Design review of a nanobody against an archaeal HEAT repeat protein

A surface rich in glycine, alanine and serine gives a binder few side chains to grip. That is the problem at this largely helical site on a HEAT repeat domain-containing protein from a Candidatus Bathyarchaeota archaeon, where small residues lie among larger hydrophobic groups and a charged loop. Every structure and outcome described here is a computed prediction, untested by experiment.

The target sequence is: MEKWQEELLELIRNNQFREVVNRAVKIAKETGRYDEVARFLIGAGSGAGCRDEESAIMLIQEAEKIARDATVRDLARRAITVIRS

The starting nanobody, a VHH of 118 residues, is: QVQLVESGGGLVQAGGSLRLSCAASGSTLSIYRMGWYRQAPGKERELVAAIKLFSDKTYYADSVKGRFTISRDNAKNTVYLQMNSLKPEDTAVYYCAASDVMSGTDYWGQGTQVTVSS

Predicted structure:
């Protein structure tokens, strides 16, 4: 994993979700890697990174806002549907 | 890629118990659900039990409710299926599956045989 991914994952596991979002937006703007950051949050939010459903959905909703590619936005929406089912 | 390693299958008499284990390794960050399926000869594969990894919500097929329990290790992507009060109709190959949001597909283990004799 890259350093920014390790940083975000640690924040997710410590339930620091507002800081995750703030940091993820900053990283996306600084690097231009919007869709990579969004994909990482969707994966971490959908899996064992989050310990509760509401936090996972909130994180993935923010990832959808970060994403620029329609395919990544669709992935975020599908992930939320899967979590709620 | 995700690899699933199953263990715990075997031969047991009706009324007996077995515990299956499935360990997931590899790129597991986006695995949101793990579960067990089974397939008897000449039948379709059916979902037996599943667990969502972030909420620990569980699902059981009606045919196993009260007899089987799915659980997981908090520290690892490992799930267990405790099978009690086994019946001959539980005889099948049991497959571990892990559902990945990023790929939109399931990963499958190679299966472990469970045989319940009367």
């Amino acid at each position: 994993m890259e350093k920014w991914q390790e940083e975000l994952l640690e924040l997710i596991r410590n339930n620091q979700f507002r800081e995750v979002v703030n940091r993820a937006v900053k990283i996306a703007k600084e690097t231009g890697r919007y869709d990579e950051v969004a994909r990482f949050l969707i994966g971490a939010g959908s899996g064992a990174g989050c310990r509760d459903e509401e936090s996972a959905i909130m994180l993935i909703q923010e990832a959808e806002k970060i994403a620029r590619d329609a395919t990544v936005r669709d992935l975020a929406r599908r992930a939320i549907t899967v979590i709620r089912s | 890629q995700v690899q699933l390693v199953e263990s715990g299958g075997g031969l047991v008499q009706a009324g007996g118990s077995l515990r299956l284990s499935c360990a997931a390794s590899g790129s597991t960050l986006s695995i949101y659900r793990m579960g067990w399926y089974r397939q008897a000869p000449g039948k379709e594969r059916e979902l037996v039990a599943a667990i969502k990894l972030f909420s620990d919500k569980t699902y059981y097929a009606d045919s196993v409710k009260g007899r089987f329990t799915i659980s997981r290790d908090n520290a690892k992507n490992t799930v267990y299926l405790q099978m009690n009060s086994l019946k001959p109709e539980d005889t099948a190959v049991y497959y571990c599956a892990a559902s990945d949001v990023m790929s939109g597909t399931d990963y499958w283990g190679q299966g472990t045989q469970v045989t319940v004799s009367s």

Numbering runs sequentially along each chain and follows no antibody scheme. Every replacement is in the binder, and each variant is built on and compared with the template, meaning the best design so far.

The first variant combines L29→F in CDR1 with K52→E in CDR2. L29 rests against target L9, F40 and A44, while K52 hydrogen bonds to the backbone of target I83 and S85. The predicted outcome is a large loss of affinity. No reliable bound arrangement emerges. Glutamate cannot donate hydrogen bonds as lysine does, which may matter, but the two effects cannot be separated here.

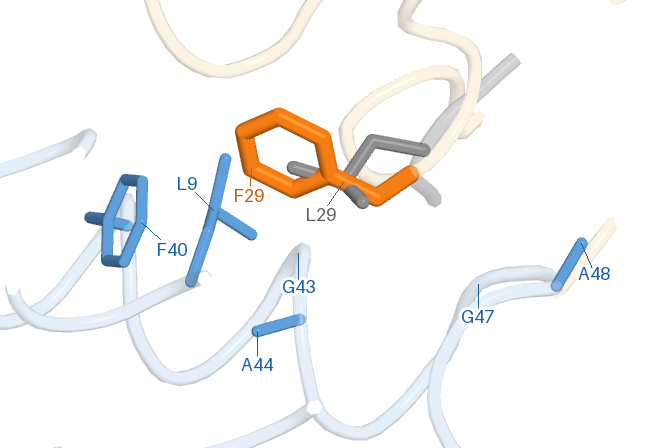
L29→F beside target L9, F40 and A44, with the old side chain gray, the new one orange and target residues blue. In every panel, a dashed line is a polar contact in that particular model; the description keeps to bonds found in a majority of the models.

L29→Q changes only the leucine that meets target L9, F40 and A44. The variant is modelled as a regression from the template. Its placement is uncertain, though a polar amide plausibly suits this hydrophobic patch less well than leucine.

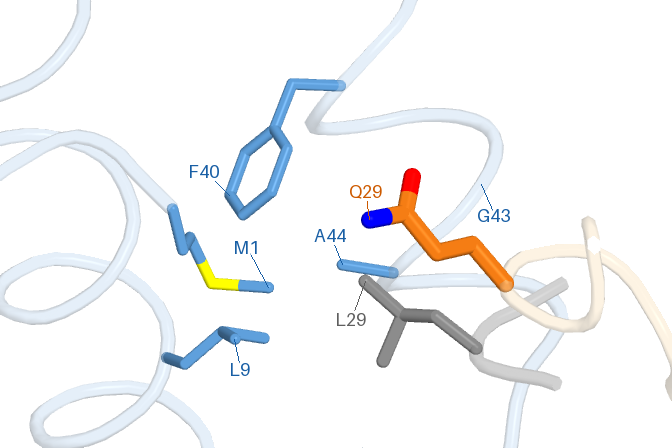
L29→Q with target M1, L9, F40 and A44.

S30→F replaces the neighboring CDR1 serine, which lies against target G43. Predicted affinity stands below that of the template. The complex is too uncertain to give contacts, but a phenyl ring may lack room where the binder approaches the helix backbone so closely.

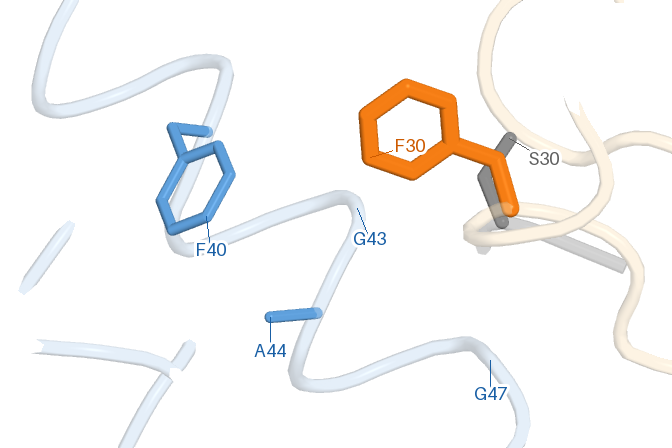
S30→F near target F40, G43, A44 and G47.

L29→Y returns to the leucine on target L9, F40 and A44. The prediction is a gain of affinity, and this variant becomes the template. Tyrosine keeps those partners and adds target G43. Elsewhere, binder Y32 meets target S46, binder L53 meets target A48, and binder F54 forms a backbone hydrogen bond with target D52. The broad ring probably covers the shallow patch better and may help seat the neighboring loop.

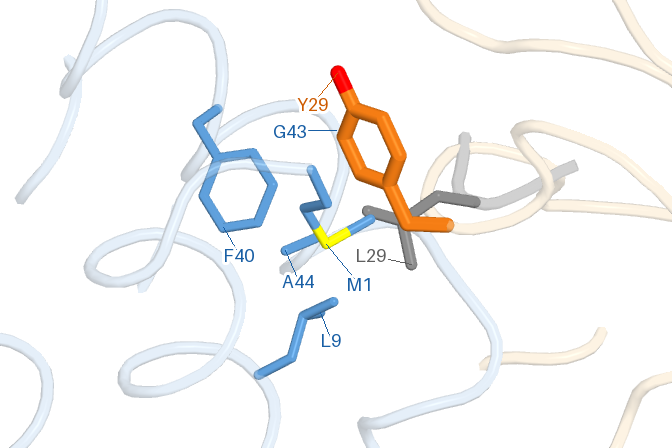
L29→Y with target L9, F40, G43 and A44.

S30→T and S55→E come together. S30 touches target G43, while S55 in CDR2 only grazes target R51, D52 and E53. The pair is computed to be a step back from the template. Both new residues keep much the same contacts, but backbone hydrogen bonds shift: binder Y29 and I31 gain them with target G47 and A48, and binder F54 loses its bond to target D52. Neither replacement can be blamed alone.

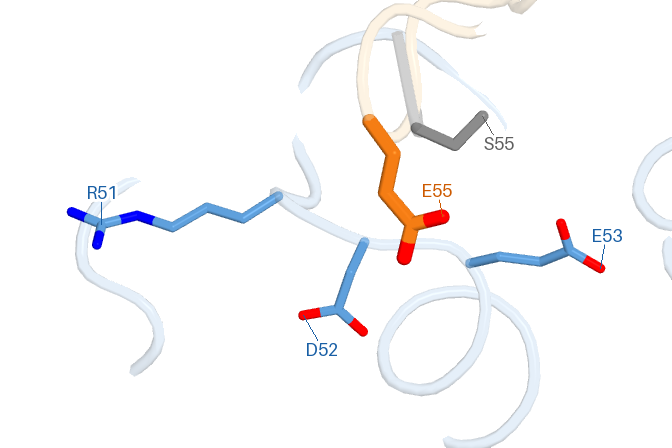
S55→E beside target R51, D52 and E53.

Y29→S removes the ring covering target L9, F40, G43 and A44. Expected affinity stands far below the template's. No dependable pose is found, and serine is probably too small and polar to cover the patch.

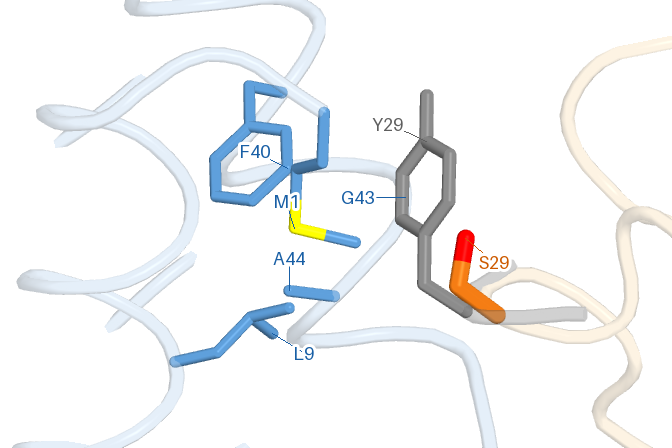
Y29→S with target L9, F40, G43 and A44.

V101→I enlarges a CDR3 residue that sits against target S46 and A79. The predicted result is higher affinity, and I101 joins Y29 in the template. Isoleucine retains both contacts and reaches target V82. Its extra carbon seems to fill hydrophobic space while preserving valine's branching near the backbone.

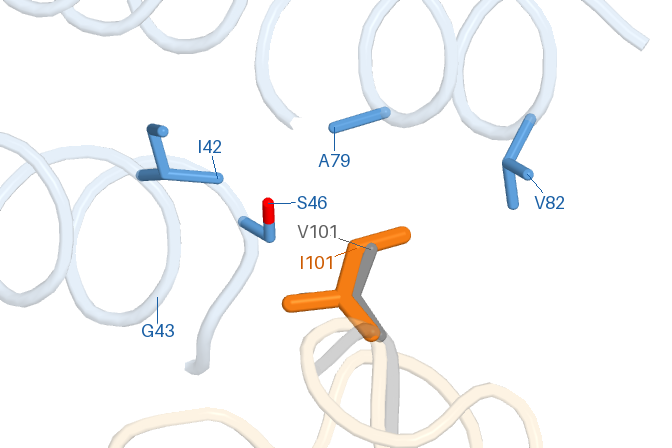
V101→I among target S46, A79 and V82.

S55→T adds a methyl group to a serine that now brushes target C50, R51, D52 and E53. This is modelled as a large regression from the template. Threonine skims only target E53. Binder F54 trades target S46 for C50, and target R51 loses a salt bridge with binder D56 and a hydrogen bond with binder N74. The added branch may change how CDR2 sits against the target loop.

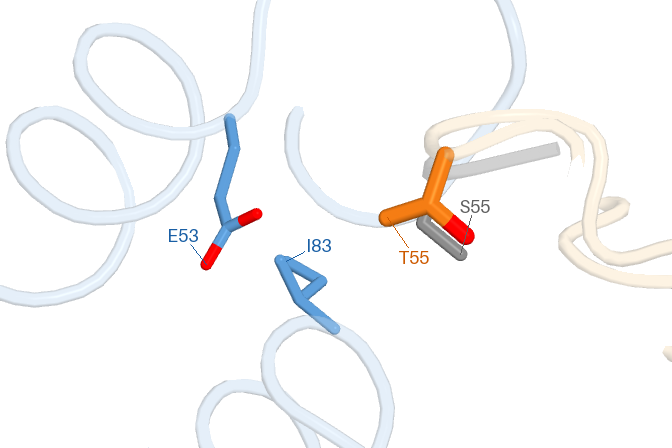
S55→T near target E53 and I83, with the old binder laid onto the new pose.

S30→K puts a long, charged side chain in place of the serine on target G43. Computed affinity falls far below that of the template. Lysine still touches that glycine, but binder F54 loses contact with target S46 and A56. As with phenylalanine here, extra bulk may be hard to accommodate.

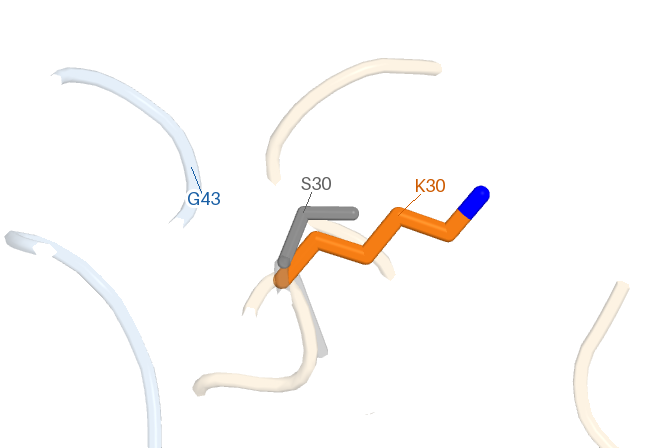
S30→K beside target G43.

L53→F alters the CDR2 leucine resting on target A48. The predicted outcome is a loss of affinity. The ring gives up that alanine and makes only glancing contact with target R51, while binder Y32 and F54 lose their packing against target S46 and E53, respectively. Leucine's smaller shape appears to fit this loop better.

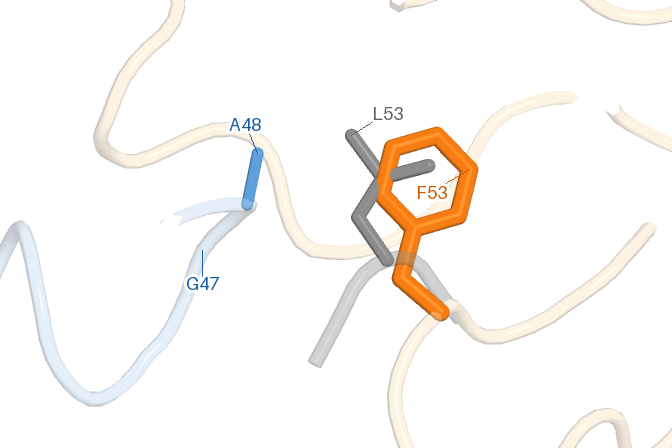
L53→F near target G47 and A48.

L53→W is paired with F54→Y. L53 touches target A48, while F54 lies against target S46, E53, A56 and I83 and shares backbone hydrogen bonds with target R51 and D52. The modelled binder regresses from the template. W53 meets target G47, and Y54 keeps only target I83, adding a hydrogen bond to its backbone. Target R51 loses its links to binder D56 and N74. The larger rings may displace CDR2, though their individual roles are unresolved.

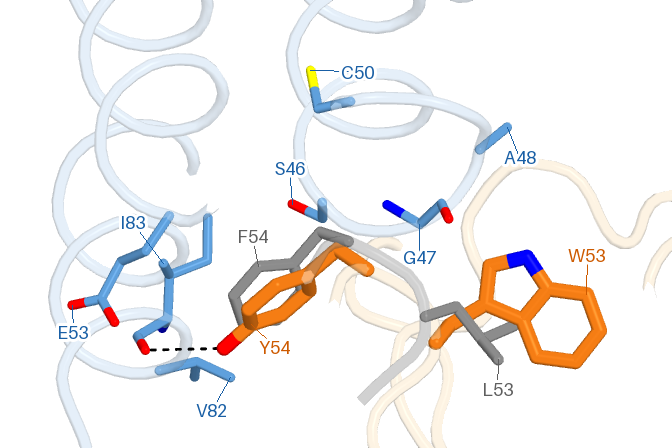
L53→W and F54→Y with target S46, G47, A48, E53 and I83.

Y29→F removes just the hydroxyl from a ring that, in this template, contacts target F40, G43 and A44. Predicted affinity stands far below the template's. Phenylalanine keeps the same partners, while binder D56 and N74 let go of target R51. The hydroxyl appears to matter, but the local contacts do not explain why.

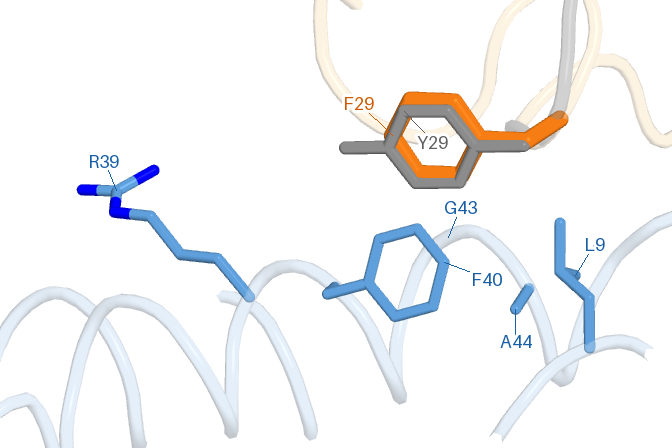
Y29→F with target L9, F40, G43 and A44.

L53→W now appears alone, replacing the leucine on target A48. The prediction is a large loss of affinity. Tryptophan touches target G47 and A48, and binder Y29 and K52 gain hydrogen bonds to the target backbone, while the D56 and N74 links to target R51 disappear. A bulky ring probably forces a less favorable fit despite the new contacts. The milder loss in the earlier pair suggests that Y54 partly offsets it.

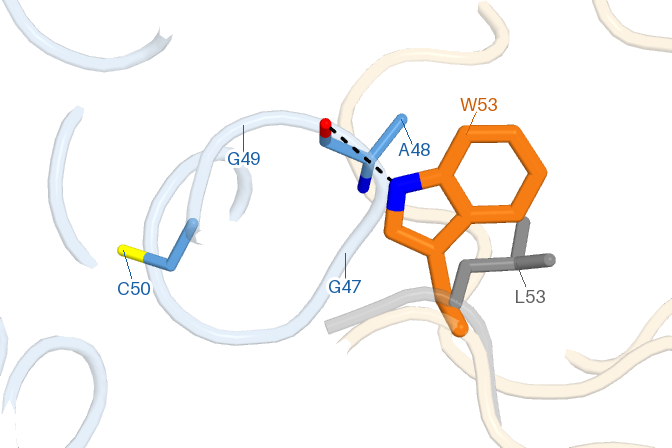
L53→W beside target G47, A48, G49 and C50.

F54→I exchanges the ring on target S46, E53, A56 and I83 for a branched aliphatic group. The variant is a computed improvement on the template and is carried forward. I54 contacts target S46, D52, E53 and I83. Binder S55 now packs against and hydrogen bonds to target E53, and binder K52 gains a bond to the backbone of target I83. The smaller side chain may let its neighbors settle closer. The D56 and N74 links to target R51 vanish here too, so their loss alone is unlikely to explain the earlier setbacks.

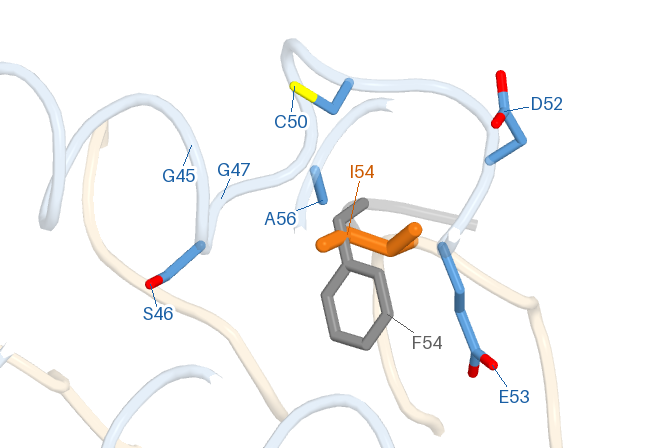
F54→I among target S46, D52, E53 and A56.

M102→L and T105→S both fall in CDR3. M102 lies against target R39, G43 and L75, whereas T105 has no consistent target partner. Expected affinity stands above that of the template, and both replacements are kept. L102 touches only target G43, and S105 still makes no steady contact. The contacts do not explain the gain, and neither change can be credited separately.

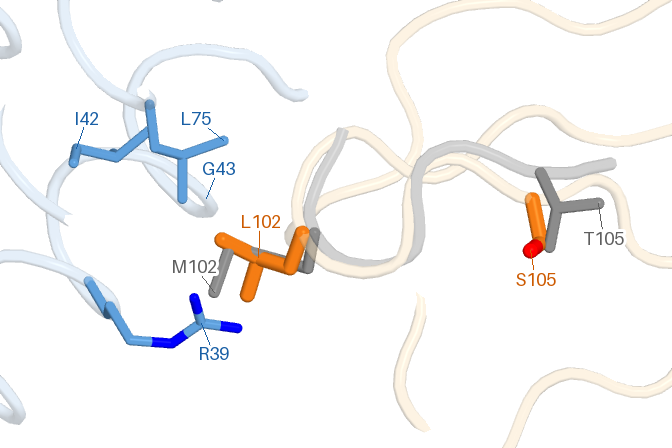
M102→L and T105→S, with target R39, I42, G43 and L75.

L102→D puts a carboxylate in place of the leucine on target G43. The predicted outcome is weaker binding. Aspartate leaves that glycine for target R39, forming a salt bridge and a backbone hydrogen bond. These may not repay the cost of stripping water from the charge and giving up a nonpolar contact.

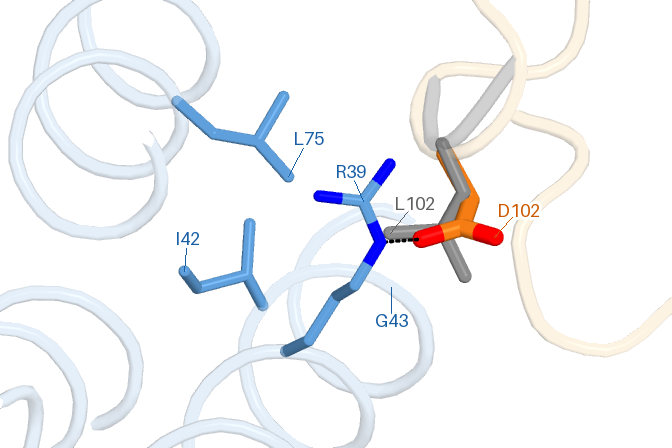
L102→D near target R39, G43 and L75.

K52→N shortens the CDR2 side chain that now hydrogen bonds to the backbone of target V82, I83 and S85. The result is modelled as a large regression from the template. Asparagine only brushes target V82 and I83, and binder S55 loses its packing against target E53. Lysine probably supplies both the reach and the positive charge suited to the exposed carbonyls at this helix end.

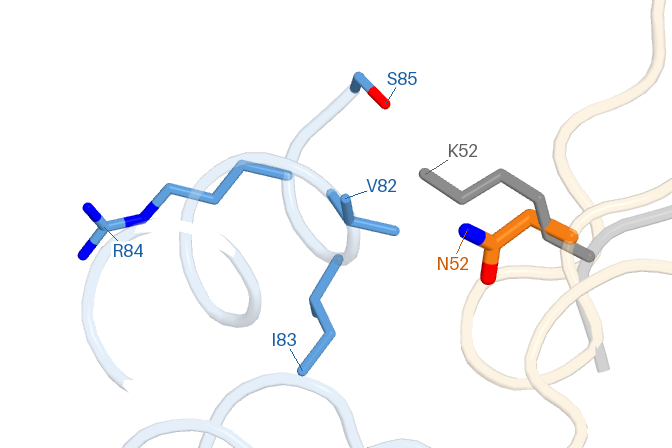
K52→N with target V82, I83, R84 and S85.

The best design overall carries L29→Y, F54→I, V101→I, M102→L and T105→S. It is predicted to bind far better than the starting nanobody, and its interface is modelled with confidence.

Its sequence is: QVQLVESGGGLVQAGGSLRLSCAASGSTYSIYRMGWYRQAPGKERELVAAIKLISDKTYYADSVKGRFTISRDNAKNTVYLQMNSLKPEDTAVYYCAASDILSGSDYWGQGTQVTVSS

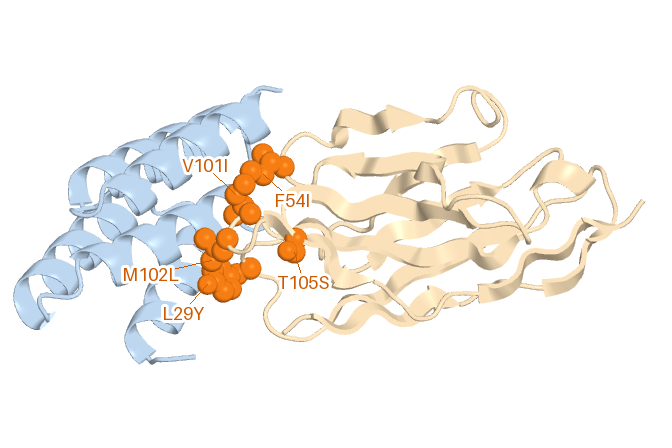
The whole final complex, with the target pale blue, the binder pale orange and side chains that differ from the start as orange spheres.

The predictions favor a binder that covers this site with closely fitted, mostly nonpolar side chains and hydrogen bonds to the end of the last helix. In CDR1, they favor tyrosine at 29, over target M1, L9, F40, G43 and A44, and a small serine at 30. Binder Y32, never varied, rests on target S46 and V82. In CDR2, they favor lysine at 52 for the target backbone, leucine at 53 on target A48, isoleucine at 54 between target S46, the charged loop and I83, and serine at 55 beside target E53. In CDR3, they favor isoleucine at 101, reaching target A79 and V82, while leucine at 102 is supported as an improvement only together with serine at 105.

The changes to avoid, by the same predictions, are removing the ring or hydroxyl of binder Y29, enlarging S30 or S55, shortening K52, placing an aromatic ring at 53 and placing aspartate at 102. At this site, a new hydrogen bond or salt bridge does not by itself signal better predicted affinity.